A tryptophan sits on a helix of the target, an MmcQ/YjbR family DNA-binding protein from Chitinophagaceae, in a site it shares with a second tryptophan, a histidine, a phenylalanine and an arginine. The binder facing it is a 124-residue nanobody. All structures and binding outcomes here are computed, not measured in the lab.

Target sequence: MVTAENAKAIALSLPETGEQRHFNRTAFTVKKKIFATLSFEDKTLNLKFTPEAQFIFCPPGSDIIFAIPNGWGRQGWTTINLDKASKKLVMDALKEAYRIRVAK

Starting nanobody: QVQLQESGGGLVQPGGSLRLSCAASGFTISDAYMSWVRQAPGEGREWVSDIGWRDGRTFYADSVKGRFTIARDNVKNTLYLLMDSLKSDDTAVYYCAREYTEDPDVPTGLYEHWGQGTQVTVSS

Folding the sequences together gives this model.
């Protein structure tokens, strides 16, 4: 289990990250582009992956980390359920989404 | 104020076709991420198809891919779902929905301004 506060701290620990509001979620940015969002209410972290990273991170049938089940997921957007996730998973996933965003 | 109104449902035989419409008012439909979602009796809502507002990319659930087509008419401000090769498993109330987002690349998960739905029944 990872608290939403801990997930936010991990995201903001990455170099040159910022935060902003994205409707009901907190968005994390690098190079003025959003790479992840967080809901304190739902205790979910949404991360922008490539389809390749999404495949690596998301075991079939997982209720811990999974592609958003719609067109967003088909584009690489992935949800972590913070109540079920390990700290290592959250750290690794945030680093990967961050790396994908900065590589552009 | 934002409103969505679905129409075009009905009773059809297996293998038949229907075109559903979703008339939008209070916003420009091309400036929204639009979805079709369906709900069969006694079941939760099931995603059917999306059309993205920035580049109009379309996505489909595996259960409908190749049989359904999402489209929009920006002049009429109307979303469509063209349904071909209908099966009994397609029987449901079909809703259109708008997802709130100002960034075409970032989901919110906020599905507001649902229509009232239109019933599609596929039976012999």
């Amino acid at each position: 289990m990872v608290t939403a506060e801990n997930a936010k701290a991990i995201a903001l620990s990455l170099p040159e990250t910022g935060e902003q509001r994205h409707f009901n979620r907190t968005a994390f940015t690098v190079k003025k582009k959003i790479f992840a969002t967080l809901s304190f209410e739902d205790k979910t972290l949404n991360l922008k992956f490539t389809p390749e990273a999404q495949f690596i991170f998301c075991p079939p049938g997982s209720d811990i980390i999974f592609a958003i089940p719609n067109g967003w997921g088909r584009q690489g957007w992935t949800t972590i359920n913070l109540d079920k996730a390990s700290k290592k998973l959250v750290m690794d996933a945030l680093k990967e989404a961050y790396r994908i965003r900065v590589a552009k | 104020q934002v409103q969505l109104q679905e129409s075009g449902g009905g009773l059809v035989q297996p293998g038949g076709s229907l075109r559903l419409s979703c008339a939008a008012s209070g916003f420009t439909i091309s400036d929204a991420y639009m979805s079709w979602v369906r709900q069969a009796p006694g079941e939760g809502r099931e995603w059917v198809s999306d059309i993205g507002w920035r580049d109009g990319r379309t996505f489909y659930a595996d259960s409908v891919k190749g049989r359904f087509t999402i489209a929009r008419d920006n002049v009429k401000n109307t979303l469509y779902l063209l349904m071909d090769s209908l099966k009994s498993d397609d029987t449901a109330v079909y809703y259109c929905a708008r997802e709130y987002t100002e960034d075409p690349d970032v989901p919110t998960g906020l599905y507001e301004h649902w229509g009232q739905g239109t019933q599609v029944t596929v039976s012999s």

Numbering runs sequentially along each chain and follows no antibody scheme. Each step makes substitutions in the best design so far.

## Step 1: T108Y

The binder's Thr108, in CDR3, rests against the target's His22 and Phe23. Would the T108Y variant be preferred over the starting design?

No, the starting design is predicted to bind far better. The variant has no reliable pose, perhaps because a tyrosine ring is too bulky beside these two target rings.

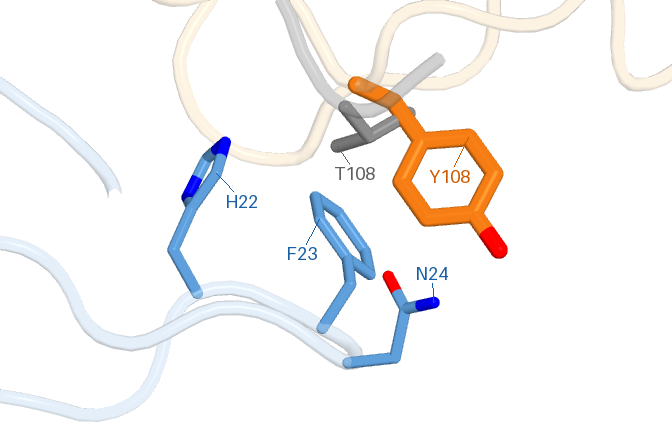
T108Y, with the old side chain in gray, the new one in orange and the target's His22, Phe23 and Asn24 in blue. Throughout, dashed lines are the polar contacts of just the one model drawn; the text goes by what most predictions agree on, which may be fewer bonds.

## Step 2: Y111Q

Tyr111 in CDR3 hydrogen-bonds to the target's Asn70. Is Y111Q bad news for binding?

It is neither good nor bad, as predicted binding stays about level. Glutamine makes no lasting contact, and the binder's Leu110 leaves the target's Phe23. The bond to Asn70 appears dispensable, but the substitution is not kept.

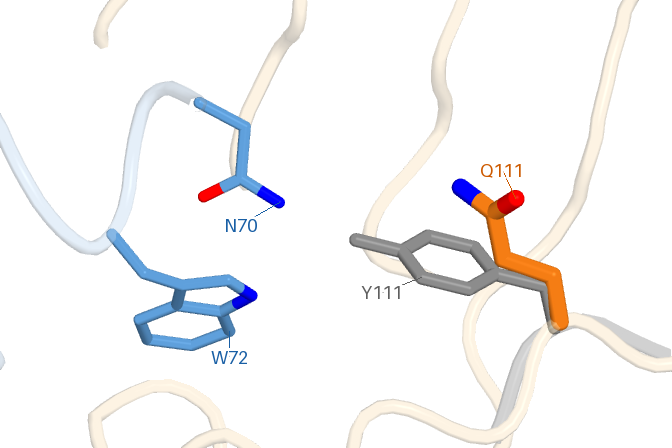
Y111Q beside the target's Asn70 and Trp72.

## Step 3: V106I

Val106 in CDR3 nestles against the target's His22, Ile34 and Trp77, with a backbone hydrogen bond to His22. Is binding increased, decreased or unchanged by V106I?

Predicted binding is decreased. Isoleucine touches the same residues but loses the hydrogen bond, and the binder's Leu110 slips off the target's Phe23. The extra carbon may push the loop out of position.

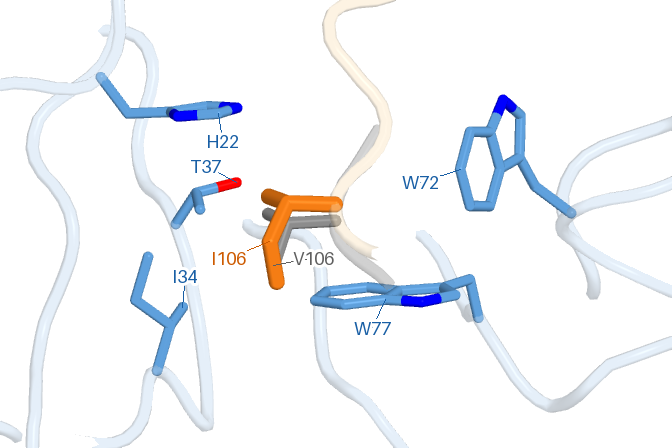
V106I among the target's His22, Ile34, Thr37, Trp72 and Trp77.

## Step 4: Y33I/D103M/P107T

Tyr33 in CDR1 lies against the target's Trp72 and hydrogen-bonds to its Gln75. In CDR3, Asp103 grazes the target's His22 and Ile34, while Pro107 meets its Trp72 and Trp77. What happens when the binder carries Y33I/D103M/P107T?

Predicted binding deteriorates sharply, and no dependable pose emerges. Disturbing the packing around the target's tryptophans is a plausible cause, though no single substitution can be blamed.

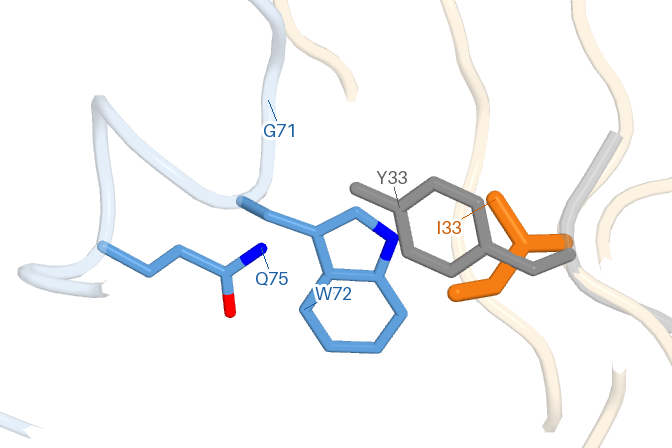
Y33I laid onto the earlier design's pose, with the target's Gly71, Trp72 and Gln75.

## Step 5: R57K

Arg57 in CDR2 only brushes the target's Gln75. Does the R57K variant gain or lose affinity?

Neither: computed affinity is about the same, and arginine stays. Lysine finds no stable partner, and the binder's Tyr33 loses its hydrogen bond to the target's Gln75, which suggests that this bond matters little.

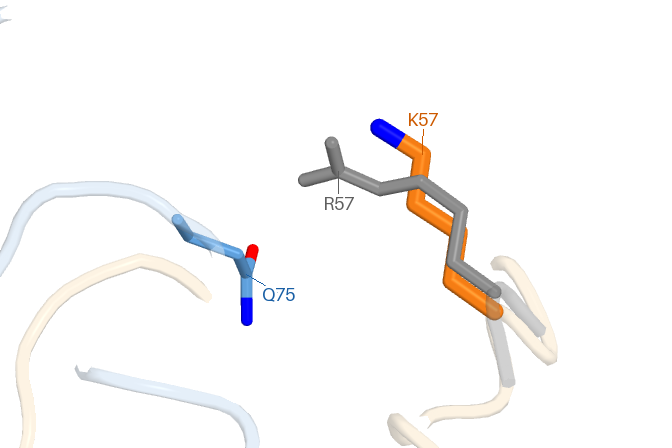
R57K near the target's Gln75.

## Step 6: E99I

Glu99 in CDR3 both leans on the target's Trp72 and hydrogen-bonds to it. Would E99I be preferred over the best design so far?

No, the variant is predicted to bind worse. Isoleucine keeps the packing, but its side chain cannot accept a hydrogen bond, which probably explains the loss. Elsewhere, the binder's Pro104 gains a backbone bond to Trp72 and its Pro107 reaches the target's Ile68, while its Tyr33 loses the bond to the target's Gln75.

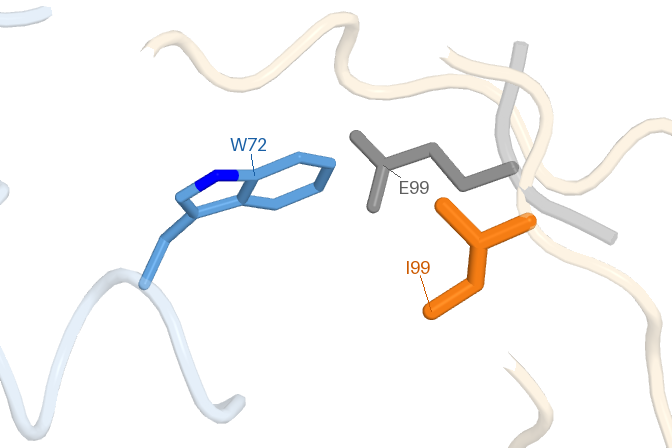
E99I against the target's Trp72.

## Step 7: D50G

Asp50 in CDR2 hydrogen-bonds to the backbone of the target's Gly71. Is D50G bad news for binding?

Yes, predicted binding is far worse, with no convincing pose. Glycine removes the carboxylate, which likely anchors the binder to this target helix.

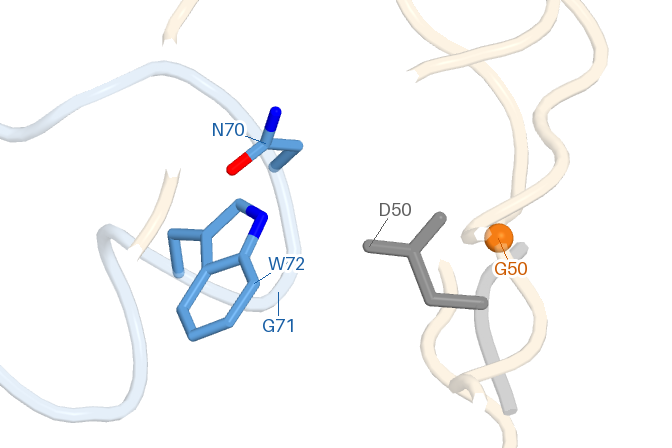
D50G beside the target's Asn70, Gly71 and Trp72.

## Step 8: F59V/Y100F/Y111M

Phe59 in CDR2 covers the target's Gly71, Arg74 and Gln75. In CDR3, Tyr100 touches the target's Phe23 and Tyr111 bonds to its Asn70. Does F59V/Y100F/Y111M leave binding increased, decreased or unchanged?

Modelled binding is decreased. The binder's Val59 no longer reaches Gln75, its Phe100 still meets Phe23, and its Met111 has no regular partner. Its Tyr33 also loses the bond to Gln75. Reduced coverage at position 59 may be responsible, but this step does not isolate it.

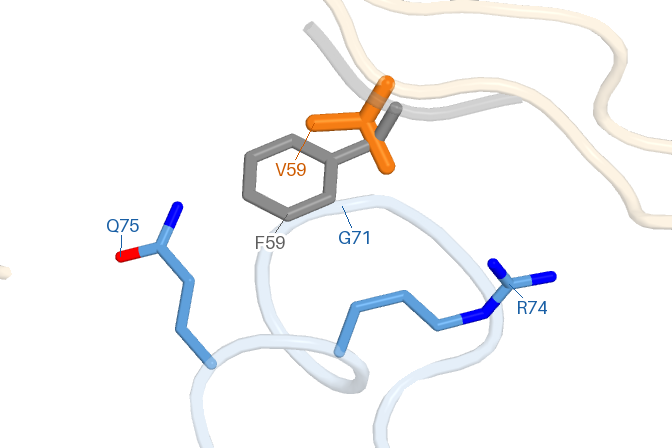
F59V with the target's Gly71, Arg74 and Gln75.

## Step 9: E99G

The binder's Glu99 offers the target's Trp72 both packing and a hydrogen bond. What happens to binding with E99G?

It is predicted to deteriorate greatly, leaving no trustworthy pose. Isoleucine at least preserves the packing, so the larger loss may reflect giving up both interactions.

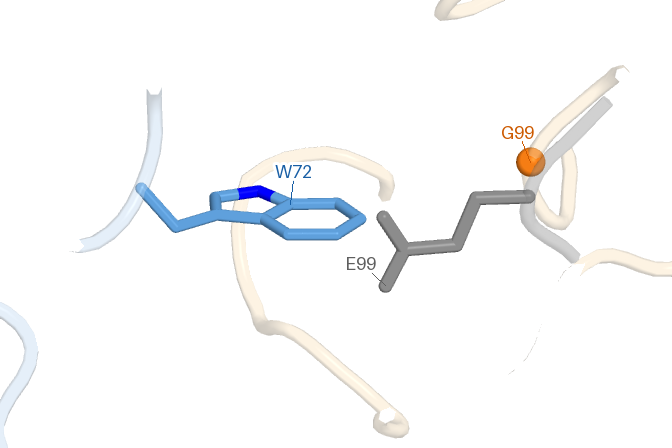
E99G next to the target's Trp72.

## Step 10: Y33T/R57L/T108Y

The binder's Tyr33 engages the target's Trp72 and Gln75, its Arg57 skims that glutamine, and its Thr108 meets the target's His22 and Phe23. Does Y33T/R57L/T108Y gain or lose affinity?

It loses a great deal of predicted affinity and cannot be placed reliably. T108Y alone does similar damage, so little can be learned about the other two substitutions.

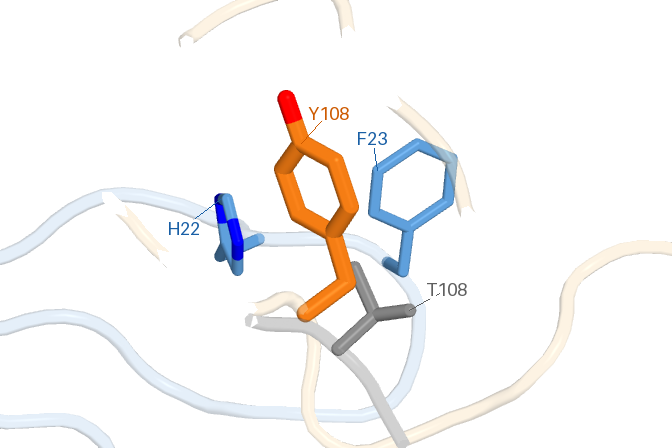
T108Y with the target's His22 and Phe23.

## Step 11: F59S

The ring of the binder's Phe59 spans the target's Gly71, Arg74 and Gln75. Would F59S be preferred over the best design so far?

No, it is expected to bind worse. Serine hardly reaches Gly71 and Arg74, and the binder's Tyr33 loses its bond to Gln75. Together with the valine variant, this suggests that the helix surface favors a broad side chain.

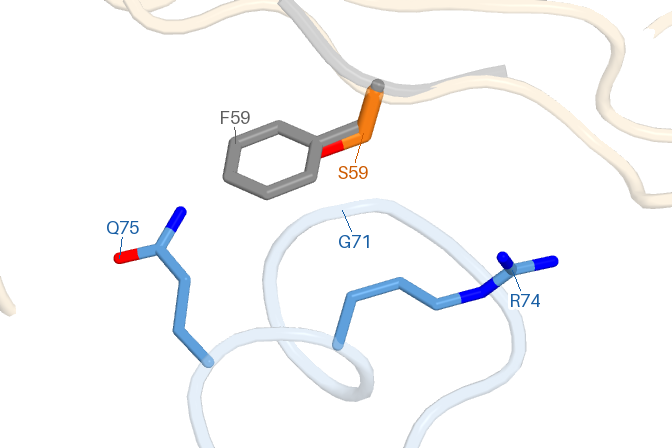
F59S facing the target's Gly71, Arg74 and Gln75.

## Step 12: P107L

Pro107 in CDR3 sits against the target's Trp72 and Trp77. Is P107L bad news for binding?

Yes, computed binding falls steeply and the pose becomes uncertain. Proline's compact ring suits aromatic faces and restrains the backbone, and leucine probably cannot do both jobs.

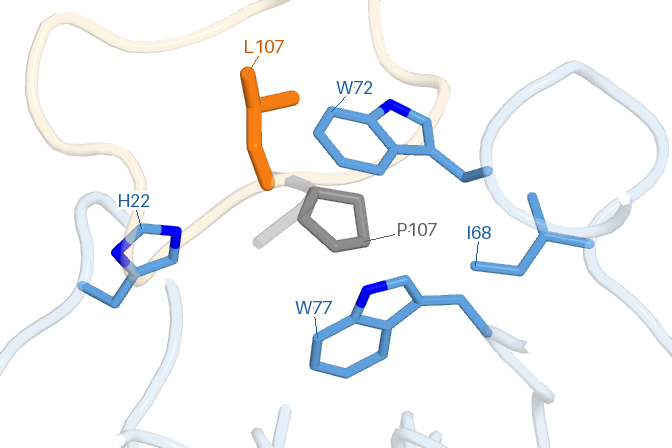
P107L laid onto the earlier design's pose, with the target's His22, Ile68, Trp72 and Trp77.

## Step 13: L110W

Leu110 in CDR3 touches the target's Phe23 and Asn24. Is binding increased, decreased or unchanged by L110W?

Predicted binding is increased, and this becomes the best design so far. Tryptophan contacts Phe23, though not Asn24, and the binder's Glu102 gains a hydrogen bond to the Phe23 backbone. The broad indole may suit the target's aromatic ring better than leucine does.

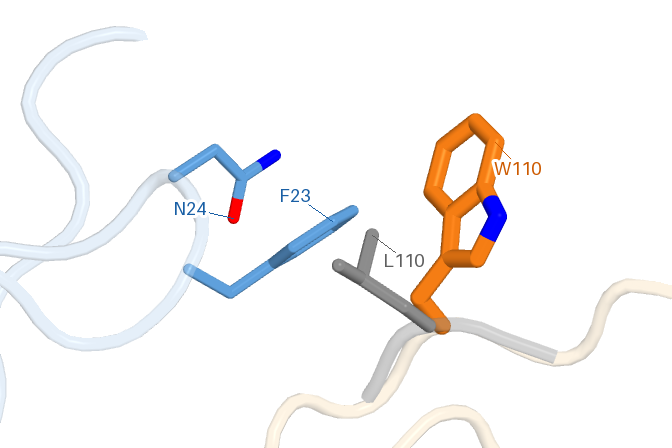
L110W beside the target's Phe23 and Asn24.

## Step 14: G52F/E99G/T108P

Gly52 in CDR2 has no consistent target contact. In CDR3, Glu99 holds the target's Trp72 and Thr108 meets its His22 and Phe23. What happens when G52F/E99G/T108P is added?

Predicted binding deteriorates. The new Phe52 touches the target's Gly71 and joins the binder's Pro108 and Trp53 around Trp72, while Gly99 makes no lasting contact. The binder's Arg57 and Trp110 reach the target's Gln75 and Asn24 respectively, but its Trp47 leaves Gly71 and its Glu102 leaves Phe23. The added packing may partly offset the loss of Glu99.

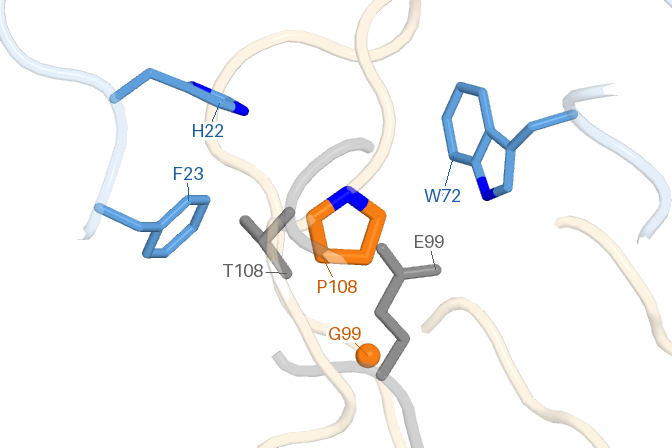
T108P and E99G with the target's His22, Phe23 and Trp72.

## Step 15: G109P

Gly109 in CDR3 makes no sustained contact with the target. Does the G109P variant gain or lose affinity?

It loses heavily in predicted affinity. Proline touches the target's Arg25 and the binder's Trp110 reaches the target's Asn24. However, the binder's Glu102 and Val106 lose their hydrogen bonds to the target's Phe23 and His22, and its Thr108 leaves His22. The loop probably needs a backbone shape that glycine allows and proline forbids.

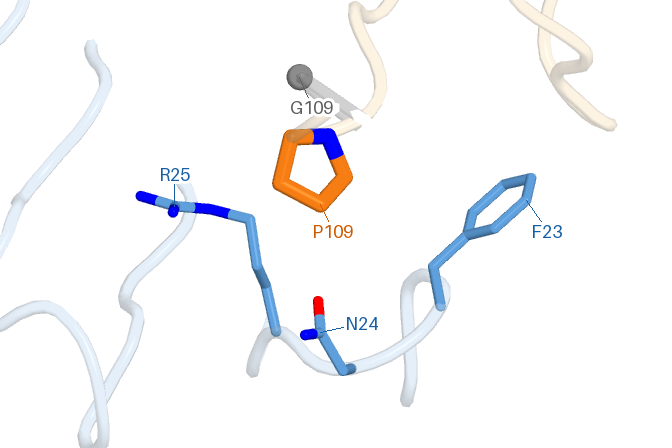
G109P near the target's Phe23, Asn24 and Arg25.

## Step 16: Y33S

In the best design so far, the binder's Tyr33 rests on the target's Trp72. Would the Y33S variant be preferred?

No, it is predicted to bind far worse and has no settled pose. Serine is likely too small to cover that side of Trp72 by itself.

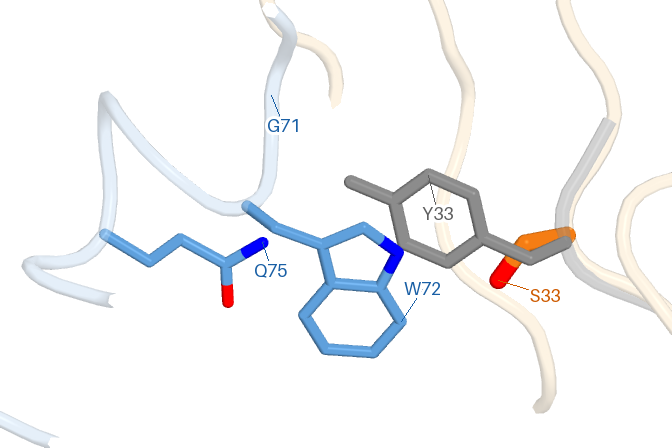
Y33S laid onto the earlier design's pose, with the target's Gly71, Trp72 and Gln75.

## Step 17: Y33S/G52F/E102P

The binder's Tyr33 meets the target's Trp72, its Gly52 has no regular partner, and its Glu102 touches the target's His22 and Phe23, bonding to the latter's backbone. Is Y33S/G52F/E102P bad news for binding?

No, predicted binding improves, and all three substitutions are carried forward with L110W. Ser33 has no stable contact, but Phe52 lies against the target's Gly71 and Trp72. Pro102 still touches His22, and the binder's Arg57 gains a hydrogen bond to the target's Gln75.

Since Y33S alone fares so poorly, the new phenylalanine plausibly replaces the missing tyrosine ring. Proline may also stiffen CDR3, although the contributions cannot be separated.

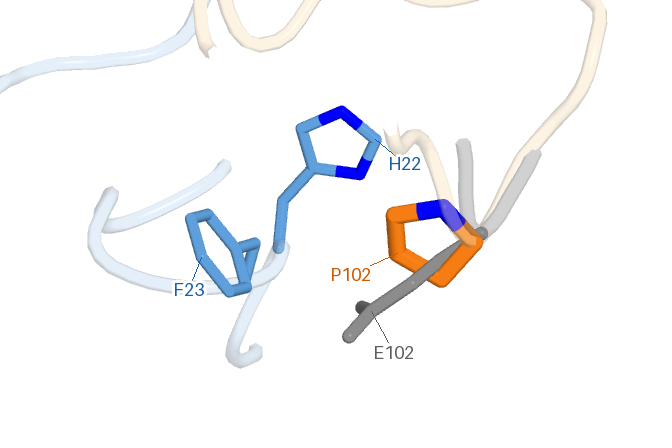
E102P beside the target's His22 and Phe23.

## Step 18: W53P

Trp53 in CDR2 has no persistent contact with the target. Is binding increased, decreased or unchanged by W53P?

Computed binding is increased, and the substitution is kept. Proline makes no lasting contact either, so the contacts do not explain the gain.

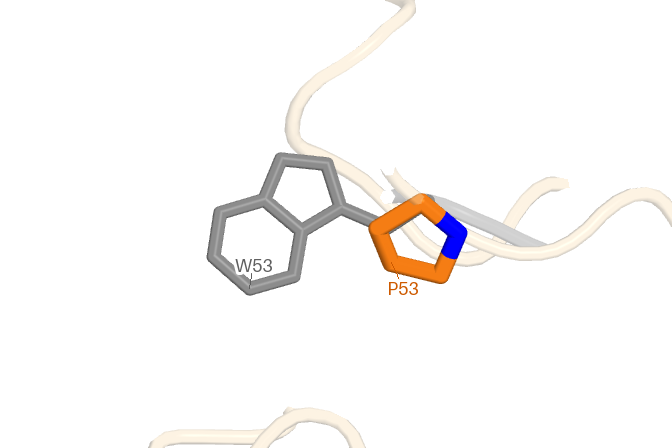
W53P, with no target residue close enough to be drawn.

## What the target wants

The best design overall carries Y33S/G52F/W53P/E102P/L110W. It is predicted to bind far better than the starting nanobody, with a confidently modelled interface.

Final sequence: QVQLQESGGGLVQPGGSLRLSCAASGFTISDASMSWVRQAPGEGREWVSDIFPRDGRTFYADSVKGRFTIARDNVKNTLYLLMDSLKSDDTAVYYCAREYTPDPDVPTGWYEHWGQGTQVTVSS

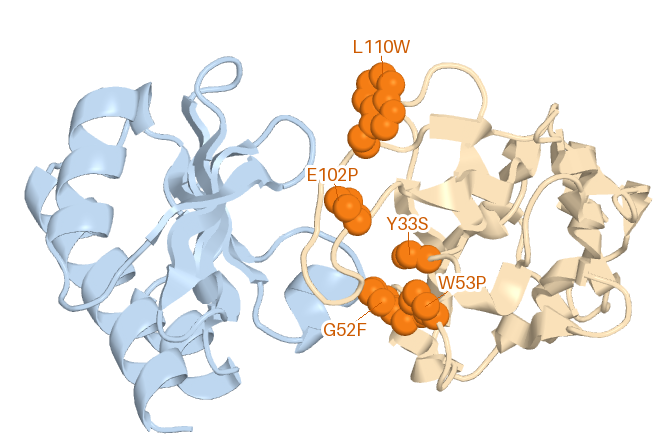
The whole final complex, with the target in pale blue, the binder in pale orange and the side chains that differ from the start as orange spheres.

The predictions favor surrounding the target's Trp72 with an aromatic ring, a hydrogen-bond acceptor and a compact proline. The binder's Phe52, Glu99 and Pro107 supply these, with Tyr33 providing the ring in earlier designs. Along the same helix, they favor the binder's Asp50 bonding to the target's Gly71 backbone and a broad ring at binder position 59. The framework's Trp47, Tyr60 and Asp62 hold the target's Arg74 through packing, a backbone hydrogen bond and a salt bridge, though no step tests them.

At the target's His22 and Phe23, the predictions favor a closely fitted CDR3, with small Val106 and Thr108, flexible Gly109 and a large aromatic residue at 110. They argue against adding bulk at binder positions 106 to 108, putting proline at 109, shrinking Phe59, removing the carboxylates at 50 or 99, or taking a ring away from the target's Trp72 without supplying another.